Researcher: A glutamine on a strand of Profilin-5 offers a polar side chain amid the hydrophobic residues and prolines of the site our minibinder faces.

The target sequence is: MSWQAYVDDHLLCDIEGQHLSAAAIVGHDGSVWAQSENFPELKPEEVAGMIKDFDEPGTLAPTGLFVGGTKYMVIQGEPGVVIRGKKGTGGITIKKTGMSLIIGIYDEPMTPGQCNMVVERLGDYLIEQGF

The 88-residue starting binder is: MSKLKEVVKEYIKLLEKILKVLKEIDEKLYEDVKPFYEKDIKKAKDVLENFDFYSKNADEYLKAFEKYKKVYKYILANYKVLLKEKNQ

This is the structural model for those sequences.
Amino acid sequence: MSWQAYVDDHLLCDIEGQHLSAAAIVGHDGSVWAQSENFPELKPEEVAGMIKDFDEPGTLAPTGLFVGGTKYMVIQGEPGVVIRGKKGTGGITIKKTGMSLIIGIYDEPMTPGQCNMVVERLGDYLIEQGF
Amino acid sequence: MSKLKEVVKEYIKLLEKILKVLKEIDEKLYEDVKPFYEKDIKKAKDVLENFDFYSKNADEYLKAFEKYKKVYKYILANYKVLLKEKNQ
């Protein structure tokens, strides 16, 4: 299965009638393995900031999580595993694997829990596959 | 009272406050993350209930609790901003 197929079929899939607004799979160095057409262009410092928070939990909480220049307020995270952010009625989940970051962006009416489930489900699968 | 006991008690109060505020902000998100926070509170209460065991390595536990207390203070501050936005 191609990396694009993971995005198209496993991140952008229907979840109880809802879909992520945008999704991507990105290497820890910022290289894009696959992304949805409308996924914002990541800046190198944004990816470096994510990796730093995964290594040193809490570094993004006071300053915000930036993705494509958009600021998300950090609302919850699991140290070394997942970062969750909020903006307006939508938000973002970032799941770290051994080699990648799985990123899902959602808007209302999709809930934070639906976004978390689909992103973390793929992340857990890729970790199991050695990625 | 030892410094570790004091910091652990403050940590528990902080997480309980986070859950209370989160429930007011977004009940669905609250239900999704409640088990995570409750598990962490239970672990922290275990330190108080079994303090003699934990006190053998108090410096390591103190450093960990102080580190994550600082992180959760920022998280609570973010939640308070969200609550203020909801009430407007």

Modeller: All structures and binding changes here are computed, not measured. The binder starts with helix 2 against that glutamine, Q76, and target E78, P112 and G113. Helix 4 runs from target P57 and P79 to the strand at M73 to I75. Each trial is compared with the baseline, the best design so far.

Researcher: Does combining N57D's loop substitution, written N57->D, with V71->K and N78->I make a better binder?

Modeller: No, it is predicted to be a far poorer one, with no reliable placement on the target. In the baseline, binder V71 rests against target G58, and binder N78 hydrogen-bonds to the backbone of target A61 and V74. Isoleucine's side chain cannot make those bonds, and lysine brings charge to a nonpolar contact, but no mutation can be singled out.

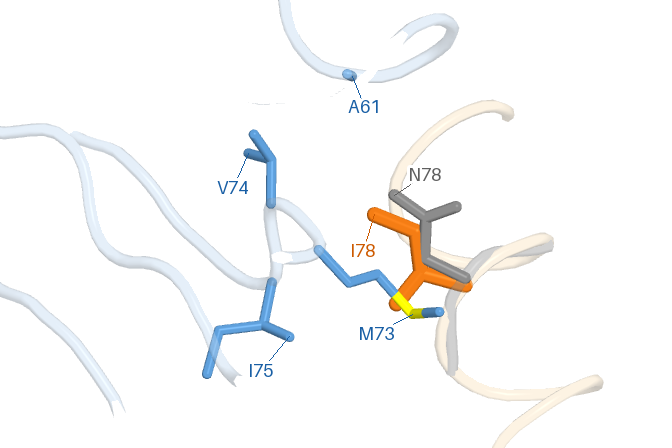
N78->I laid onto the baseline pose, with the old side chain gray, the new one orange and target A61, M73, V74 and I75 blue. Here and below, any dashes link polar atoms that lie close in one sampled model; the description keeps to bonds found in a majority of the models.

Researcher: True or false: I75->V costs the binder some binding.

Modeller: True, binding is predicted to drop, and the pose becomes uncertain. Binder I75, on helix 4, lies against target V74 and I75. Valine is one carbon smaller and may not reach that strand as well.

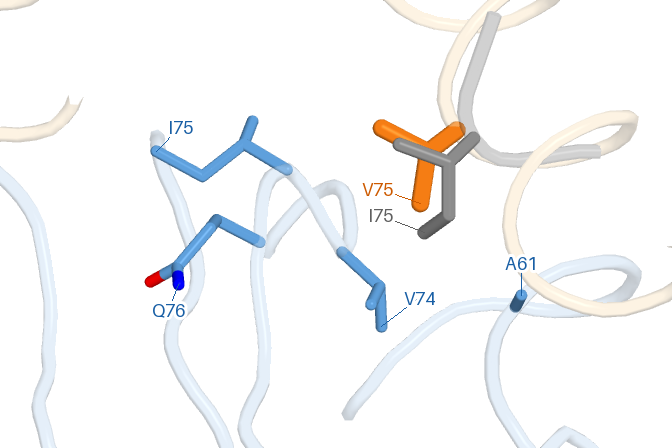
Binder I75->V beside target A61, V74, I75 and Q76.

Researcher: How does V71->R fare against the baseline?

Modeller: It fares worse in the prediction, with no dependable pose. Target G58 has no side chain, so a compact valine can sit close to the loop, where a long, charged arginine is probably harder to fit.

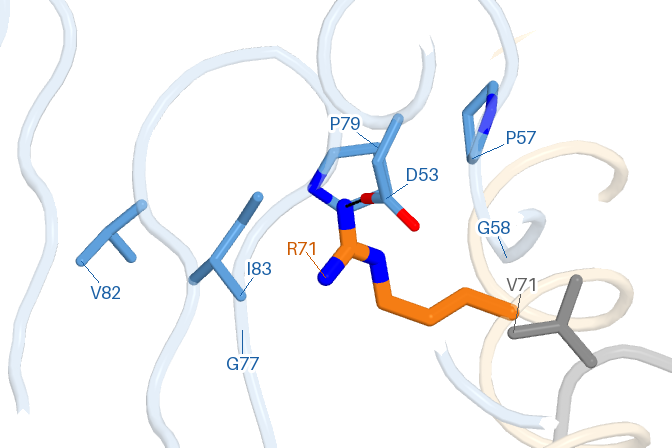
V71->R with nearby target residues including D53, P57, G58 and P79.

Researcher: What is the expected outcome of I75->R?

Modeller: Probably diminished binding, again without a trustworthy pose. Arginine puts a charge where the binder's isoleucine meets the hydrophobic strand. Taken with the valine result, this suggests that both size and nonpolar character matter here.

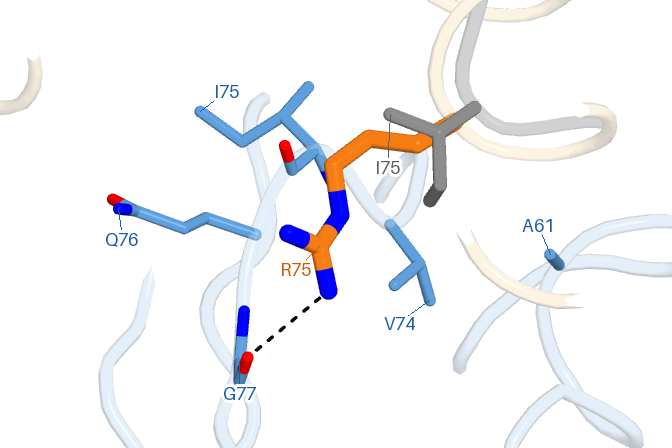
Binder I75->R near target V74, I75 and Q76.

Researcher: Is the K67->L version a better binder?

Modeller: Yes, it is predicted to be far better, and it becomes the baseline. The lysine on helix 4 only grazes target P57, whereas leucine settles against both P57 and P79, whose rings plausibly suit a nonpolar partner. The pose also shifts: binder L29 moves from target P112 to K86, binder F36 gains target Q76, and binder V71 leaves target G58.

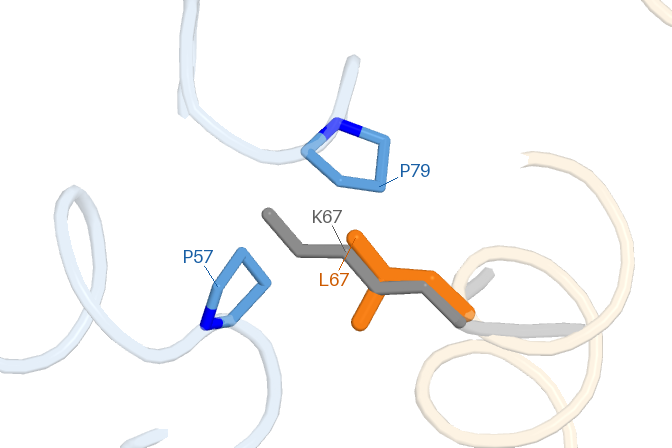
K67->L by target P57 and P79, with the old binder laid onto the new pose.

Researcher: True or false: Y74->Q gives up some binding.

Modeller: False, predicted binding is retained at about the same level, so the baseline stays. The tyrosine on helix 4 touches target G58 and P62. Glutamine touches target A61 and P62, while binder V71 regains target G58. The aromatic ring appears dispensable.

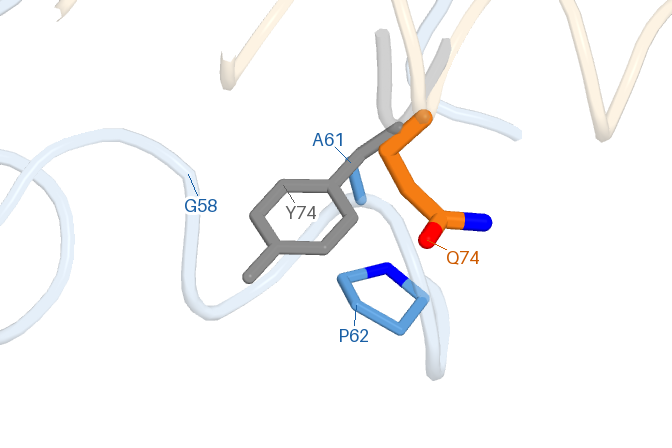
Y74->Q beside target G58, A61 and P62.

Researcher: How does the Y79->F variant compare?

Modeller: It is predicted to fare better and is carried forward. Either ring lies against target M73 and I75, but phenylalanine gives up the hydroxyl's hydrogen bond to the target I75 backbone. That bond may not repay the cost of taking a polar group out of water.

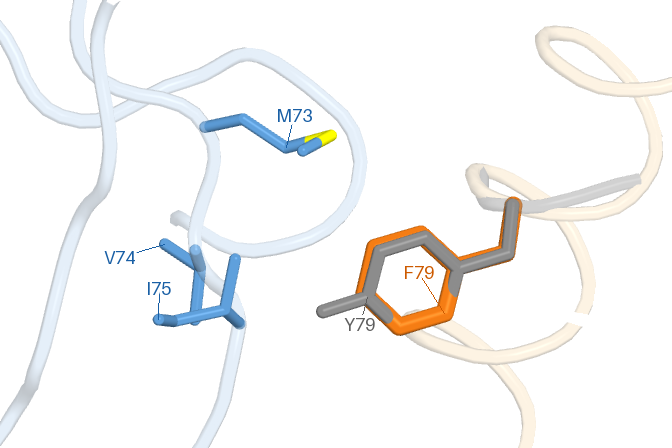
Y79->F beside target M73, V74 and I75.

Researcher: What should we expect from F36->I, Y37->H and Y72->N together?

Modeller: Probably diminished binding. On helix 2, F36 spans target Q76, R84, P112, G113 and N116, while isoleucine reaches only Q76. Histidine loses binder Y37's hydrogen bond to the target I75 backbone, and asparagine loses binder Y72's bonds to target Q76 and G77. Binder D32 gains a salt bridge to target K86, apparently too little compensation. Any of the mutations could be responsible.

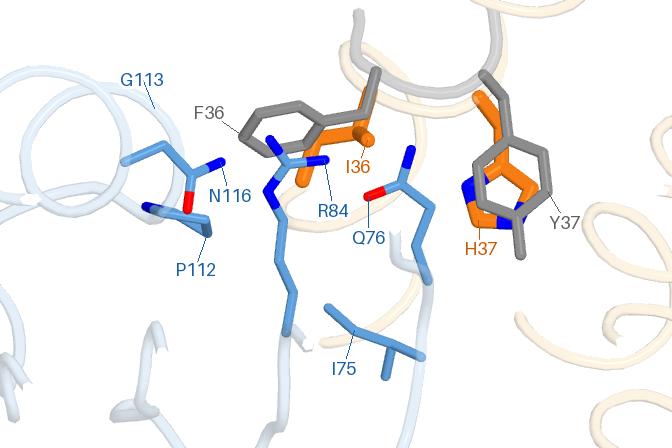
F36->I and Y37->H with target I75, Q76, R84, P112, G113 and N116.

Researcher: Do K70->Y, Y72->K and Y74->Q make a better binder?

Modeller: Yes, a far better one in the prediction, and all three join the baseline. Binder position 70 skims target P57 before and after, K72 gives up the tyrosine's hydrogen bonds, and Q74 only brushes target G58, A61 and P62. Elsewhere, binder D32 forms the salt bridge to target K86, and binder V71 meets target G58. The contacts do not readily explain so large a gain. Y74->Q alone is neutral on an earlier baseline, so the credit stays with the combination.

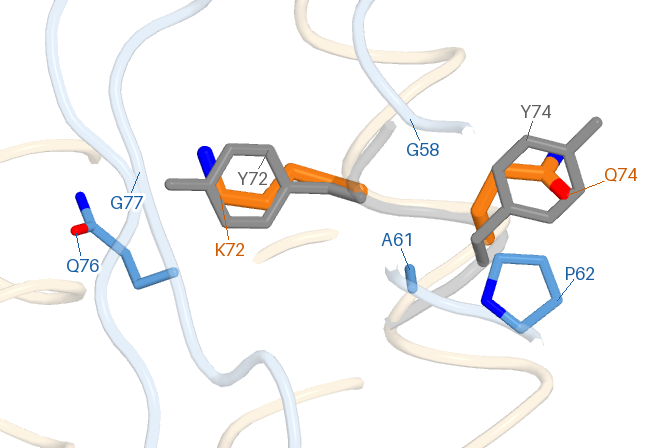
Y74->Q and Y72->K near target G58, A61, P62, Q76 and G77.

Researcher: True or false: Y37->W weakens binding.

Modeller: True, much of the predicted binding is lost. Tryptophan still touches target Q76 but lacks the tyrosine's hydrogen bond to the target I75 backbone, and binder D32 loses its salt bridge. A larger ring seems no substitute for a well-placed hydroxyl.

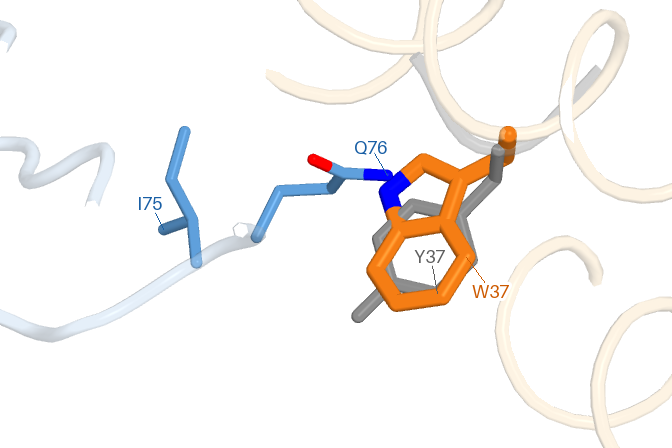
Y37->W beside target I75 and Q76.

Researcher: How does Q74->I fare?

Modeller: Far worse, as modelled. Where glutamine lightly touches target G58, A61 and P62, isoleucine engages target V74, I75 and Q76. The binder shifts, its L67 and V71 leaving target P57 and its Y68 leaving target P79. The new hydrophobic contact may draw helix 4 away from a better seat.

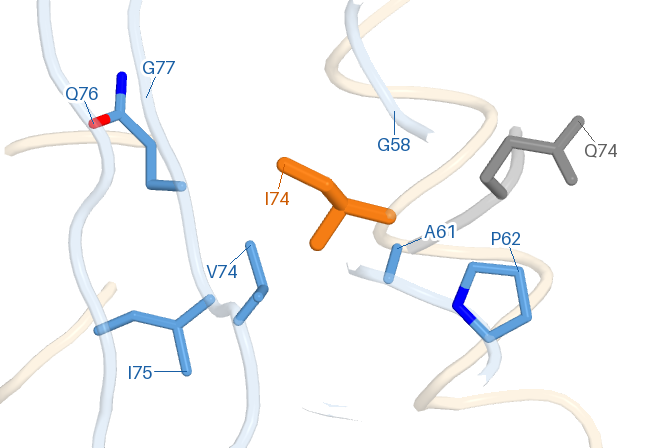
Q74->I with target residues including A61, P62, V74, I75 and Q76.

Researcher: What is the expected result of F36->H, Y70->L and K72->T?

Modeller: Probably greatly diminished binding. Histidine trades the phenylalanine's broad packing for a hydrogen bond to target N116, leucine makes no lasting contact, and threonine bonds to target Q76. Binder Y37 switches its backbone bond from target I75 to Q76, and binder D40 loses its bond to target Q76. Lost packing at binder position 36 is a plausible cause, though it is not isolated.

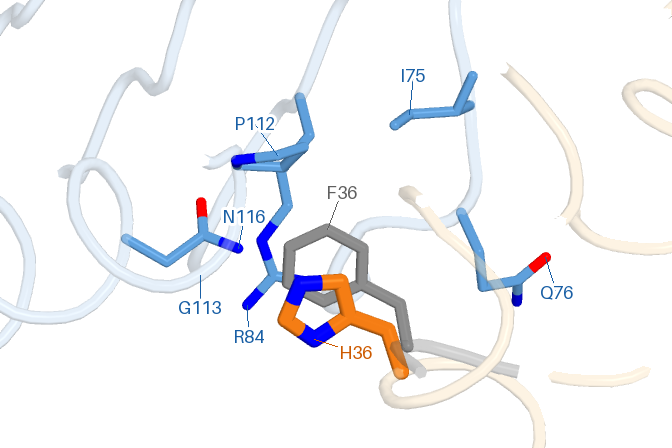
F36->H among target Q76, R84, P112 and N116.

Researcher: Is the binder better with F36->T, K72->N and N78->M?

Modeller: No, it is predicted to be poorer. Threonine keeps target Q76 but loses R84, P112 and N116. The new asparagine bonds to target Q76, and binder position 78 stays marginal, near target A61 and P62. Again, a new hydrogen bond does not seem to offset reduced packing, although the three effects cannot be separated.

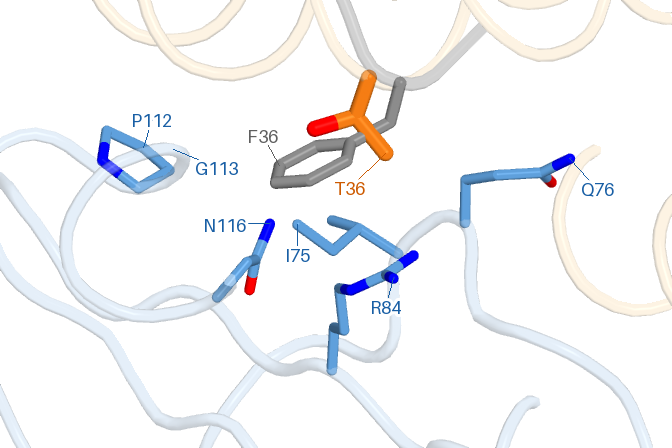
F36->T among target Q76, R84, P112 and N116.

Researcher: True or false: F65->Y costs some binding.

Modeller: True, and the predicted loss is large. Neither residue at this helix 4 position holds a target contact, yet the pose shifts. Binder L67 and V71 leave target P57, and binder Y68 leaves target P79, as neighbouring residues move in. The hydroxyl may disturb the binder's own packing, but the contacts do not show the cause.

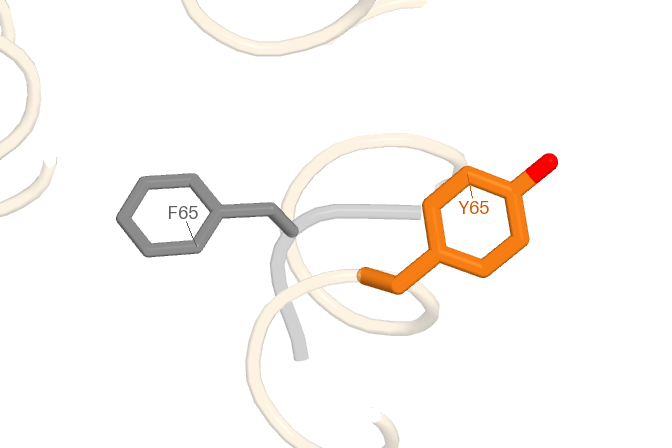
F65->Y, with the old binder laid onto the new pose and no target residue close enough to draw.

Researcher: How does F79->M compare with the baseline?

Modeller: It is predicted to fare about equally, so phenylalanine stays. Methionine keeps the contact with target I75 and loses the one with M73. A flexible hydrophobic side chain apparently serves about as well as a ring.

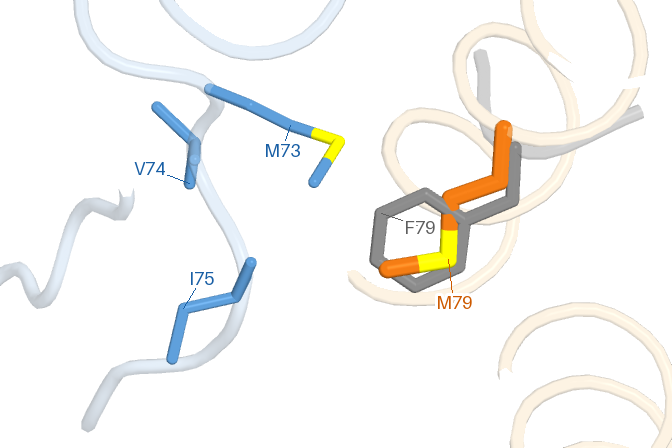
F79->M beside target M73, V74 and I75.

Researcher: What outcome is expected for K28->D?

Modeller: Probably unchanged binding, and the mutation is not kept. This helix 2 position has no persistent target contact with either residue, which may be why reversing its charge matters little.

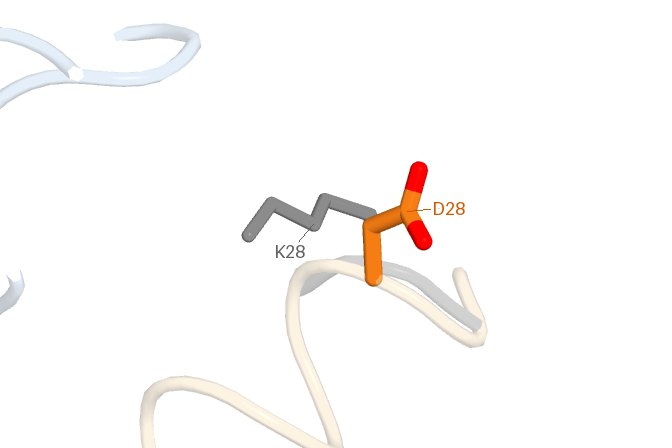
K28->D, with no target residue close enough to draw.

Researcher: Does Y37->V give a better binder?

Modeller: No, the prediction is far poorer, with no reliable pose. Valine has neither the tyrosine's ring to lay against target Q76 nor its hydroxyl to bond to the target I75 backbone. As with tryptophan, the missing hydroxyl may be important.

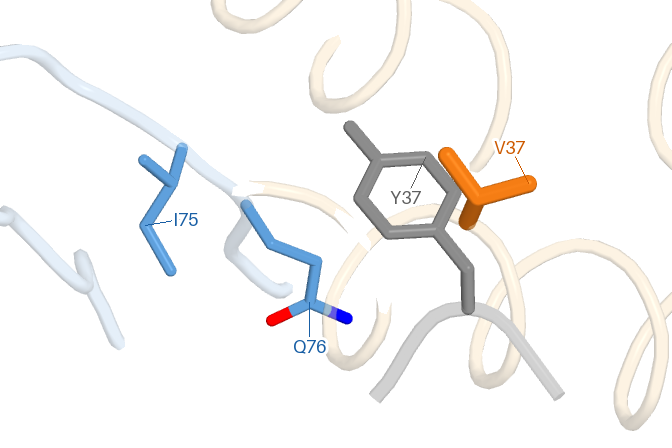
Y37->V laid onto the baseline pose, beside target I75 and Q76.

Researcher: Which design ranks best overall?

Modeller: The one carrying K67->L, K70->Y, Y72->K, Y74->Q and Y79->F, which is predicted to bind far better than the start, with a confidently modelled interface.

Its sequence is: MSKLKEVVKEYIKLLEKILKVLKEIDEKLYEDVKPFYEKDIKKAKDVLENFDFYSKNADEYLKAFELYKYVKKQILANFKVLLKEKNQ

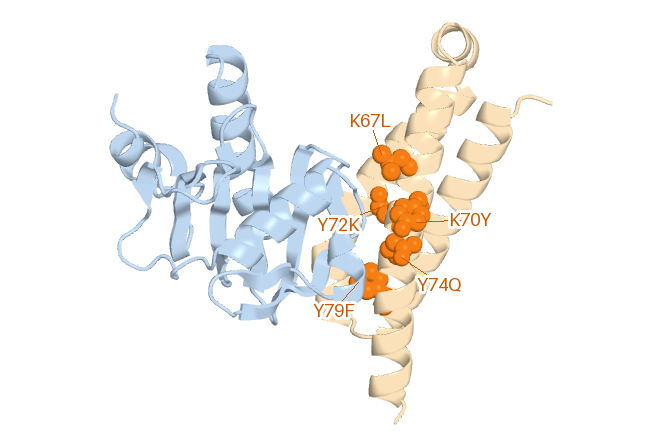
The final complex, with the target pale blue, the binder pale orange and side chains that differ from the start as orange spheres.

Researcher: What does this target want from a binder?

Modeller: The predictions favor a nonpolar face on helix 4. That means leucine at binder position 67 against target P57 and P79, compact valine at 71 by target G58, and isoleucine at 75 on the target strand. Binder position 79 takes phenylalanine or methionine against target I75.

On helix 2, they favor tyrosine at 37 bonding to the target backbone and, on evidence from combined mutations only, phenylalanine at 36 spanning target Q76, R84, P112 and N116. Binder D32 and D40 add polar links to target K86 and Q76, though neither is varied directly.

They disfavor arginine at binder positions 71 and 75, a smaller side chain at 75, and replacing the rings at 36 and 37. They also argue against isoleucine at 74 and tyrosine at 65, both of which alter how helix 4 sits on the target's prolines.